# A nanobody against a Campylobacterales beta-lactamase

The binder covers a mostly helical surface of a beta-lactamase from Campylobacterales. An acidic patch lies at one side, a cluster of aromatic and aliphatic side chains in the middle, and a partly hydrophobic C-terminal helix at the other side.

Target sequence: MKKVLTLLLLTASVLLAESHSTTTSALKILKETQSTATYEAFYALAQSGDLDAQALLGEMYLDGIGVSEDYAKAFKWLSNAAKKGDPQAEYLLGHMYENGLYVSADVAKAVEWYTKAAQGGDIMAQYSLALIYKEGKGNVAKDMQKAFKWLKMVERDKDTLIKTAMK

Starting nanobody (VHH, 119 residues): EVQLVESGGGLVQPGGSLRLSCAASGRTITTYAVGWFRQAPGQEREFVALIIGYRSLTDYSDSAKGRFTISRDNAKNTVYLQMNSLKPEDTGVYFCAAITTSGPFLVYWGQGTQVTVSS

Co-folded model of the target and the binder:
């Protein structure tokens, strides 16, 4: 309890002071010492409205990383971030609708969320749309023109991603 | 945000095999594009292999195709590079990178692992 309180106070101070390599180093140290303290740090940021933190919490609950898997909590945090335009949350919310995680499967609604992320350049959303339109899925009909359009965007942005990493 | 640790490098004879590991912490690996890049002394960094997102979209450099296989174990939050039929020109430091899948593409590097292929 004393160590957890100390880590929470340290985490809050470092995150508020933020946002470059020094903050990243402090977060790395906290993650290496306590996973509970790491969760509390991201939760505090998410509660304060930080969209990256909200998307991260949603991801943690979706995949059970650092916390037990909980689709209801994933949906809540991802919905909050996605409604405010966070591209990763838009993609992951689309994934939840496509596969019926916490919500009933609704591929048309998944396509709506994926399209927002994909138009913002998210390669995984672009690829997911391409696959959905290539085969058709649920209440979304096959459409090879749309599938090909999204595949071309996947290839373009994948090339840019690789070139960015090599520069 | 995401931290990466490479392992599995070493000294191997031509024609041999190695399996590199890239263990991630901080974020799930399935929301990133994860790539292997290599750099020999005095050379520019070059692309080797890439695996992207939940659906495991893969890509390889021409030099890696047919010899190397990238894969992912989601439960271990780890990406692997199986390298077969190794050649002296494969020698270098192999870096794992996690790359955001939407622009601007942010890159998070591991520290690298040495691969040496010599007789």
């Amino acid at each position: 309890m004393k160590k957890v309180l100390t880590l929470l106070l340290l985490t809050a101070s470092v995150l508020l002071a933020e946002s470059h390599s020094t903050t990243t180093s402090a977060l790395k140290i906290l993650k290496e010492t306590q996973s509970t303290a790491t969760y509390e740090a991201f939760y505090a940021l998410a509660q304060s409205g930080d969209l990256d933190a909200q998307a991260l919490l949603g991801e943690m609950y979706l995949d059970g990383i650092g916390v037990s898997e909980d689709y209801a909590k994933a949906f809540k945090w991802l919905s909050n971030a996605a409604k405010k335009g966070d591209p990763q949350a838009e993609y992951l919310l689309g994934h939840m609708y496509e596969n019926g995680l916490y919500v009933s499967a609704d591929v048309a609604k998944a396509v709506e969320w994926y399209t927002k992320a994909a138009q913002g350049g998210d390669i995984m959303a672009q690829y997911s749309l391409a696959l959905i339109y290539k085969e058709g899925k649920g209440n979304v009909a096959k459409d090879m023109q749309k599938a090909f359009k999204w595949l071309k965007m996947v290839e373009r942005d994948k090339d840019t991603l690789i070139k960015t990493a090599m520069k | 945000e995401v931290q990466l640790v490479e392992s599995g490098g070493g000294l191997v004879q031509p024609g041999g095999s190695l399996r590199l590991s890239c263990a991630a912490s901080g974020r799930t690996i399935t929301t990133y594009a994860v790539g292997w890049f290599r750099q020999a002394p005095g050379q520019e960094r070059e692309f080797v292999a890439l695996i992207i997102g939940y659906r495991s979209l893969t890509d390889y450099s021409d030099s890696a195709k047919g010899r190397f296989t990238i894969s992912r174990d989601n439960a271990k939050n780890t990406v692997y590079l199986q390298m077969n039929s190794l050649k002296p020109e494969d020698t270098g430091v192999y870096f794992c990178a996690a790359i955001t899948t939407s622009g601007p593409f942010l890159v998070y590097w591991g520290q690298g692992t040495q691969v040496t292929v010599s007789s």

All structures and effects on binding described here come from computation, with no experiment behind them. Residues are numbered sequentially along each chain, not by an antibody scheme. Each mutant is built on and compared with the template, meaning the best design so far.

## CDR3 and its neighbors

The first mutant combines I99P and V107P in CDR3, and the predicted effect is strongly negative. In the template, Ile99 rests on the target's Leu161 and Ala165, and Val107 on Thr164 and Ala165. The mutant has no reliable modelled pose. Proline restricts the backbone and lacks an amide hydrogen, so two of them may distort the base of the loop.

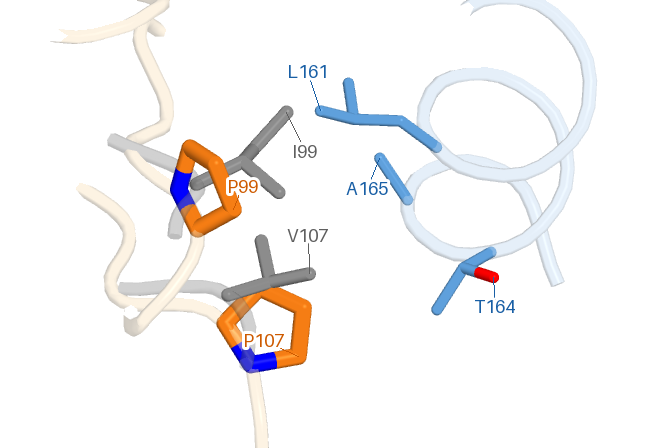
I99P and V107P laid onto the template's pose by Leu161, Thr164 and Ala165, with old side chains gray, new ones orange and target residues blue. The close-ups each come from a single predicted structure, whose polar contacts are dashed; some don't hold up in repeat predictions, and the text doesn't count them.

Pairing L50P in CDR2 with S102N in CDR3 also has a large negative predicted effect. Leu50 normally meets the target's Lys158, Leu161 and Ile162, while Ser102 lies against Asp122. Again no dependable pose emerges. Proline could disrupt the strand leading into CDR2, but the two swaps cannot be judged separately.

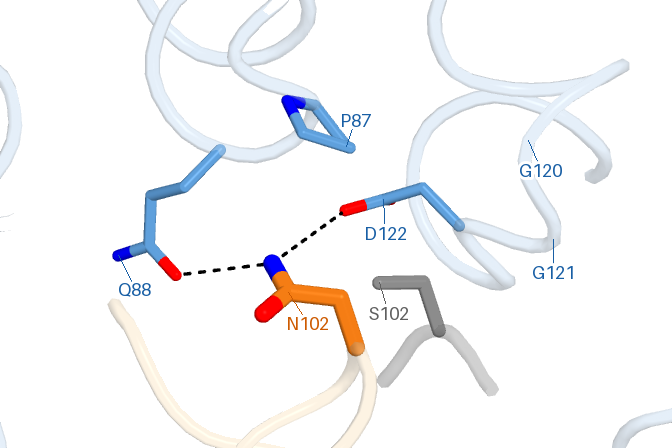
S102N near the target's Gly120, Gly121 and Asp122.

For T101W in CDR3, the predicted effect is negative. Thr101 hydrogen-bonds to the target's Asp122, touches Met124 and forms a backbone-to-backbone hydrogen bond with Ile123. Tryptophan keeps the first two interactions but loses the backbone bond, and the binder's Leu50 parts from the target's Leu161. The large ring probably keeps the loop from sitting as closely.

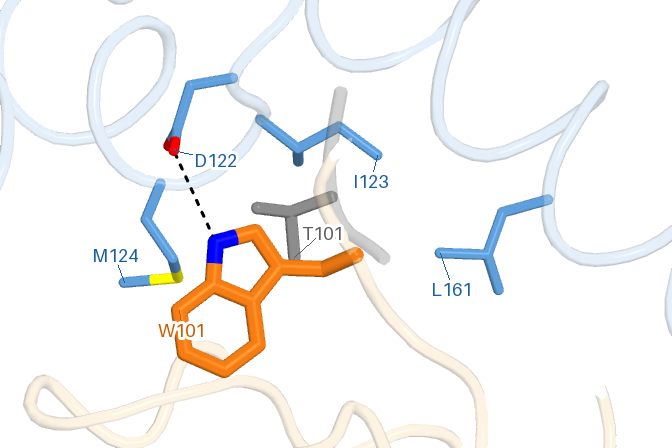
T101W with the target's Asp122, Ile123, Met124 and Leu161.

## CDR2, CDR1 and the middle of the site

S56V in CDR2 has an essentially neutral predicted effect. Ser56 has no lasting contact with the target, and valine only grazes Tyr127. A few contacts disappear elsewhere, including the hydrogen bond from the binder's Arg55 to the target's Ser128, without evident cost. The template keeps serine.

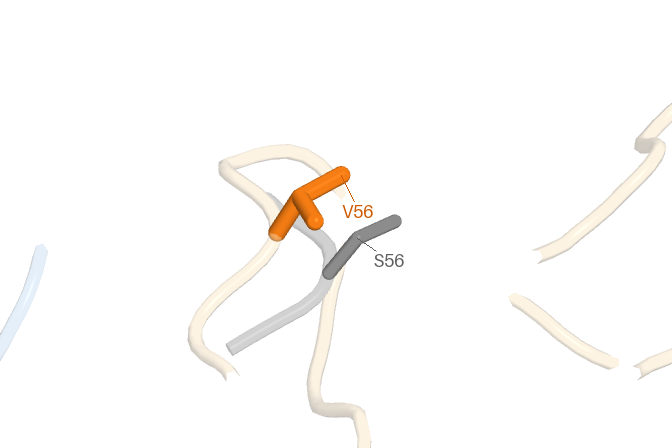
S56V, with no target residue close enough to be drawn.

With L50F and L57F together in CDR2, the predicted effect is sharply negative. Phe50 still reaches the target's Lys158 and Ile162 but misses Leu161, while Phe57 lies on Tyr127 as leucine does. The binder's Arg55 loses its hold on Tyr127 and Ser128. The added bulk may push CDR2 out of place, though either ring could be responsible.

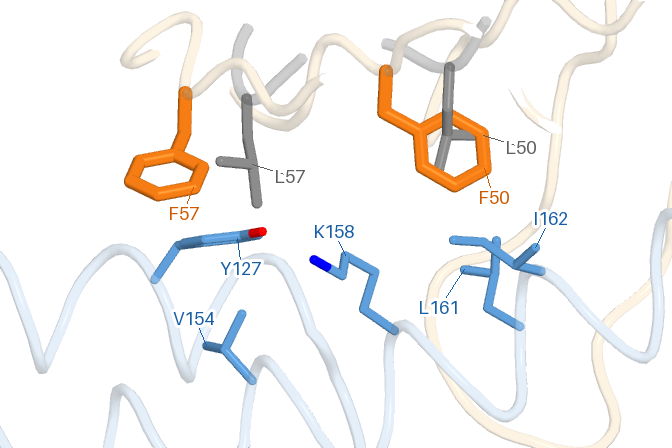
L50F and L57F among the target's Tyr127, Lys158, Leu161 and Ile162.

A33D, a single swap in CDR1, produces a large negative predicted effect. The methyl group of Ala33 sits against the target's Leu161, whereas the aspartate mutant cannot be placed with confidence. A likely reason is the cost of burying a charge against a hydrocarbon side chain that offers no hydrogen bond in return.

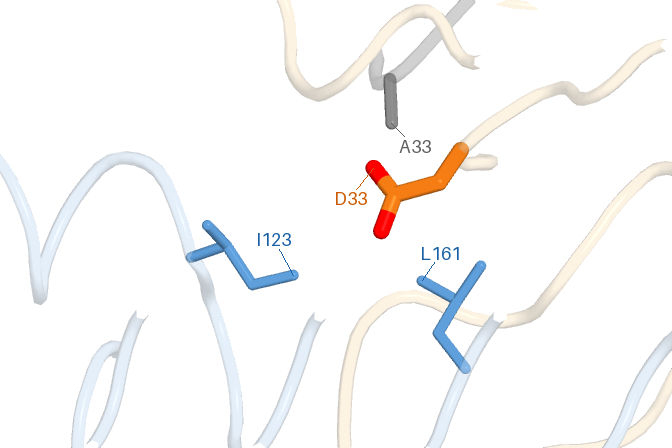
A33D beside the target's Ile123 and Leu161.

## Contacts around Ile123 and Tyr127

The predicted effect of I52M in CDR2 plus F105Y in CDR3 is positive. Met52 keeps isoleucine's contacts with the target's Ile123 and Met124 but drops Lys158. Tyr105, like phenylalanine, covers Ile123, Thr160, Leu161 and Thr164. Flexible methionine may fit more comfortably, but the contacts do not explain the gain or assign it to one swap. Both swaps enter the template.

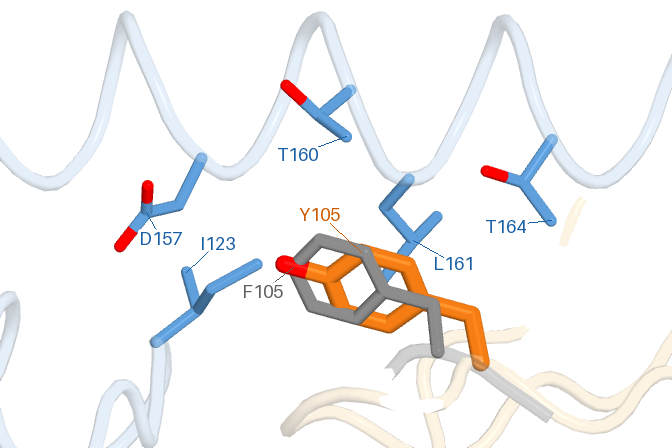
F105Y against the target's Ile123, Thr160, Leu161 and Thr164.

Combining L50M and R55P in CDR2 gives a negative predicted effect. Met50 retains the target's Lys158 and Ile162 but loses Leu161. Arg55 forms a salt bridge with the target's Glu98, hydrogen-bonds to Ser128 and lies along Tyr127 and Leu131, close to the like charge of Lys137. Pro55 offers only contact with Leu131 and a backbone hydrogen bond to Tyr127. CDR1 also loosens from the target's Glu59 and Asp63, so the cost could have several sources.

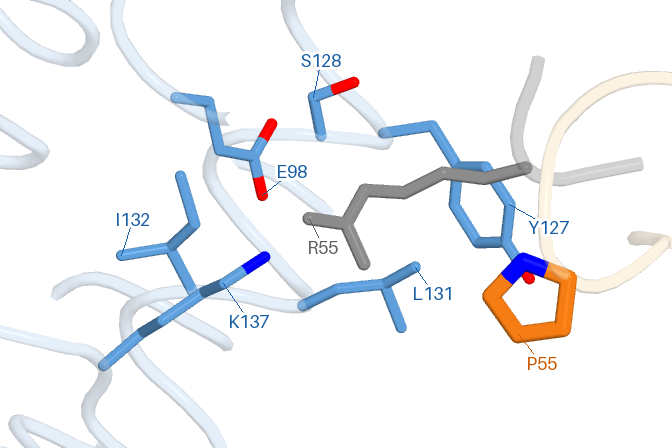
R55P near the target's Glu98, Tyr127, Ser128, Leu131 and Lys137.

When M52P in CDR2 joins I99T in CDR3, the predicted effect is strongly negative. Met52 covers the target's Ile123 and Met124, and Ile99 covers Leu161 and Ala165, but the mutant yields no trustworthy pose. Proline may bend CDR2, and threonine brings a hydroxyl to a nonpolar patch; either could be the problem.

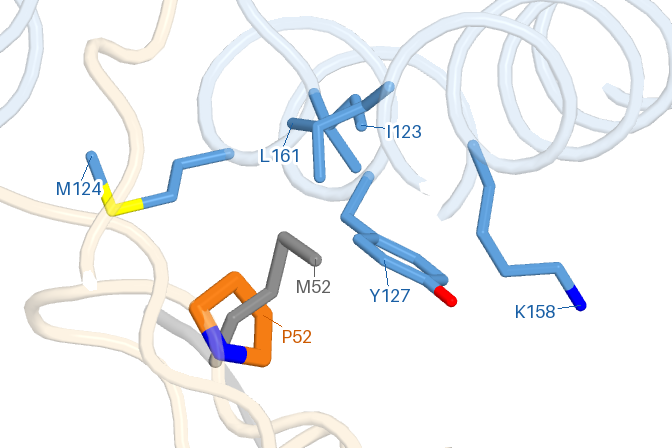
M52P with the target's Ile123, Met124, Tyr127 and Leu161.

## Tyr54 and Tyr105 of the binder

Y54V in CDR2 together with V107L in CDR3 has a negative predicted effect. Tyr54 hydrogen-bonds to the target's Asp63 and nestles against Tyr91, Leu92 and His95, while valine holds none of these. Leu107 touches Ala165 just as Val107 does. CDR1 loses contacts with Glu59 and Asp63, and the framework's Arg45 gains a hydrogen bond to the backbone of Ala165. Losing the tyrosine is the likelier cause, although it is not tested alone.

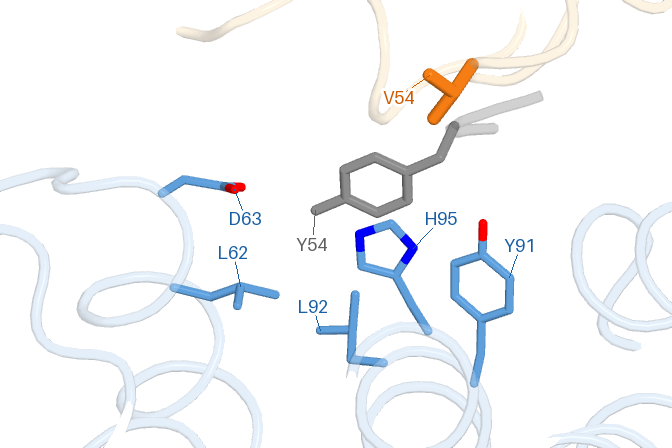
Y54V facing the target's Asp63, Tyr91, Leu92 and His95.

For Y105L, the predicted effect is negative. Leucine keeps the target's Leu161 and Thr164 but gives up Ile123 and Thr160. The binder's Phe37 and Leu50 also lose Ala165 and Leu161, respectively. A broad ring seems to cover this helix better and may help seat neighboring binder residues.

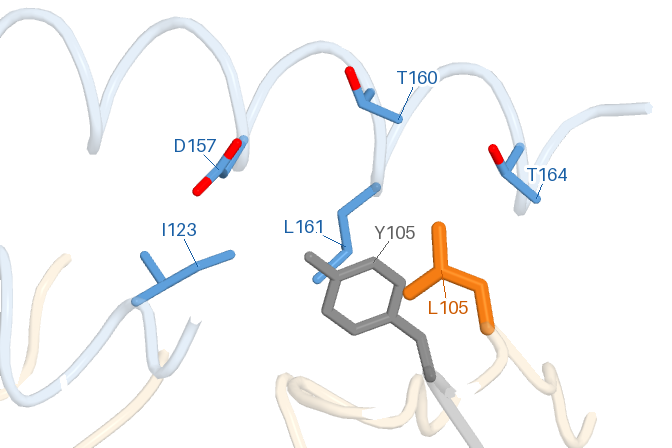
Y105L with the target's Ile123, Thr160, Leu161 and Thr164.

## The CDR2 tip and the C-terminal helix

R55D reverses a charge in CDR2, and its predicted effect is positive. Aspartate gives up the salt bridge with the target's Glu98 but preserves the Ser128 hydrogen bond and the contacts with Tyr127 and Leu131. It also removes a positive charge from beside Lys137. That relief may outweigh the lost bridge, and unlike the earlier proline, aspartate keeps its bond to Ser128. Elsewhere, the binder's Thr30 lets go of Asp63, and Tyr105 of Ile123. This mutant becomes the template.

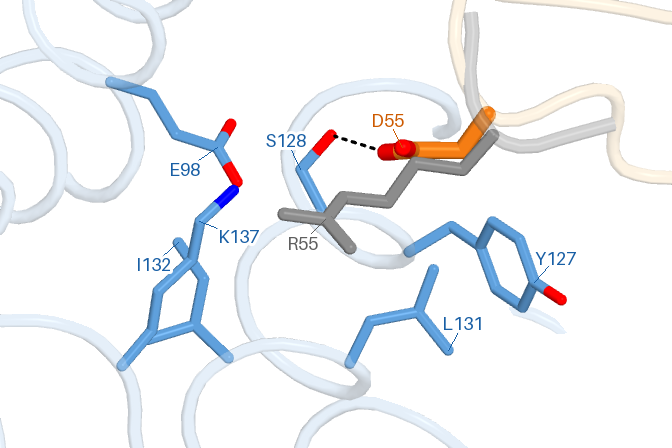
R55D among the target's Glu98, Tyr127, Ser128, Leu131 and Lys137.

Y105F restores the starting residue, with a negligible predicted effect. Phenylalanine regains the target's Ile123 and keeps Thr160, Leu161 and Thr164. The hydroxyl therefore seems dispensable, which suggests that I52M supplied the earlier paired gain, although the template has since acquired Asp55. Tyr105 stays.

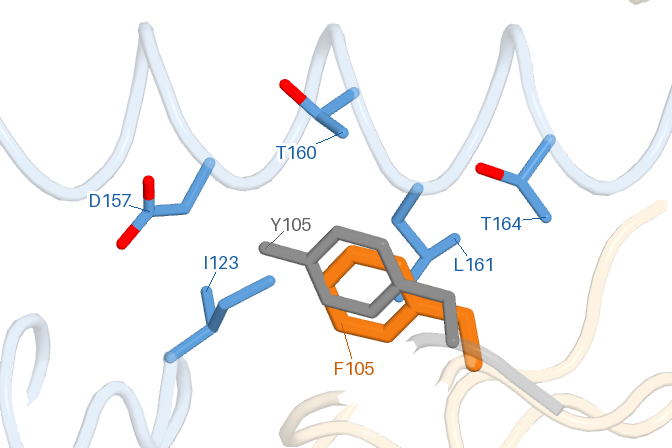
Y105F beside the target's Ile123, Thr160, Leu161 and Thr164.

A large negative predicted effect follows from Y105P. Proline touches the target's Leu161 and Thr164 but not Thr160. The binder's Ala33 and Leu50 both lose Leu161, and Phe37 loses Ala165. Leucine makes the same direct contacts at a smaller cost, so proline may add backbone strain to the loss of the ring.

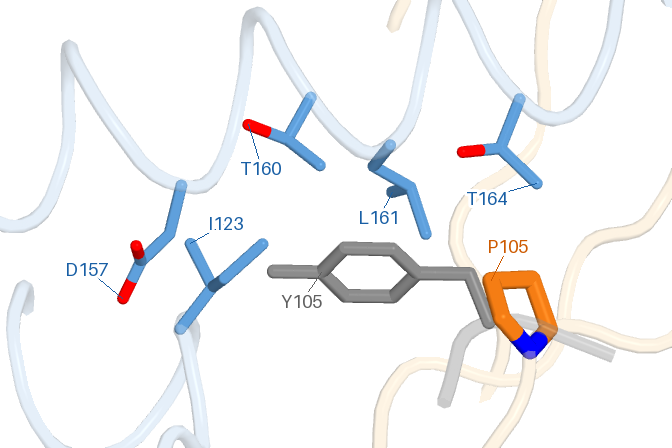
Y105P near the target's Thr160, Leu161 and Thr164.

Shortening a CDR2 side chain with L57A has a negative predicted effect. Alanine still touches the target's Tyr127, though presumably over less area than leucine. The binder's Thr101 loses its hydrogen bond to Asp122, and Asp59 lies near the like charge of Glu155 instead of Asp159, hinting at a wider shift.

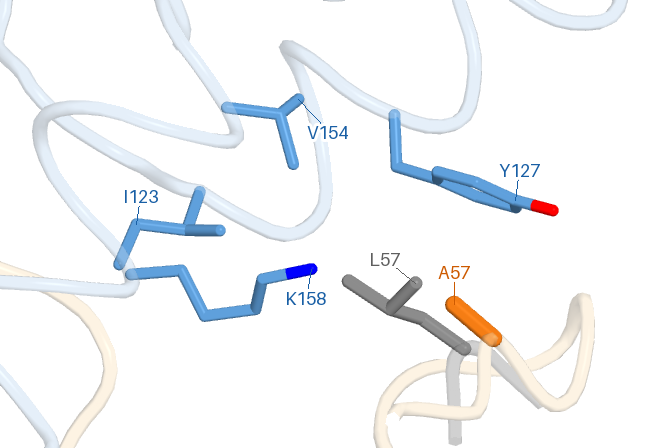
L57A with the target's Ile123, Tyr127, Val154 and Lys158.

## What the target wants

The best design carries I52M, R55D and F105Y. Its modelled interface is confident, and its predicted binding is much better than that of the starting nanobody.

Final sequence: EVQLVESGGGLVQPGGSLRLSCAASGRTITTYAVGWFRQAPGQEREFVALIMGYDSLTDYSDSAKGRFTISRDNAKNTVYLQMNSLKPEDTGVYFCAAITTSGPYLVYWGQGTQVTVSS

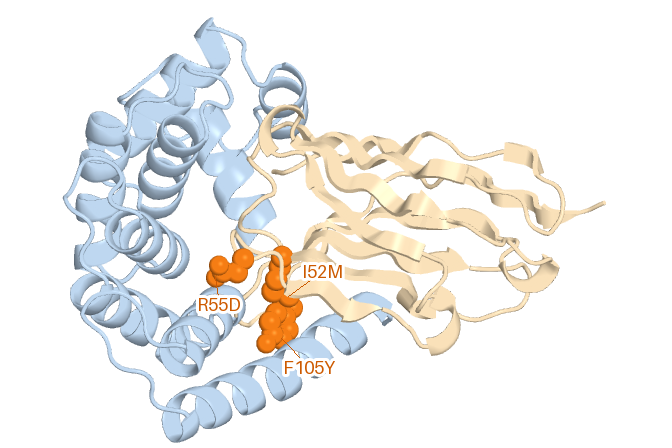
The whole final complex, with the target pale blue, the binder pale orange and side chains that differ from the start as orange spheres.

The predictions favor close hydrophobic packing on the target's C-terminal helix, especially Leu161. On the binder, this means a small nonpolar residue at 33, leucine at 50, isoleucine at 99 and an aromatic ring, tyrosine or phenylalanine, at 105. Support for 50 and 99 comes only from paired swaps, but every mutant in which position 50 loses Leu161 fares worse.

In the middle of the site, they favor methionine at 52 against Ile123 and Met124, and compact threonine at 101 with its backbone bond to Ile123. Aspartate is preferred to arginine at 55, near Ser128 and Lys137, and leucine to alanine at 57, on Tyr127. Position 56 accepts serine or valine.

At the acidic patch, the best design keeps Tyr54 hydrogen-bonded to the target's Asp63. Arg27, Thr28 and Thr31 engage Glu59, though these three are never swapped.

The predictions argue against a charge at 33, tryptophan at 101, paired phenylalanines at 50 and 57, and removal of the ring at 105 or probably 54. Proline is also best avoided at these contact positions, since every mutant that introduces one has a negative predicted effect.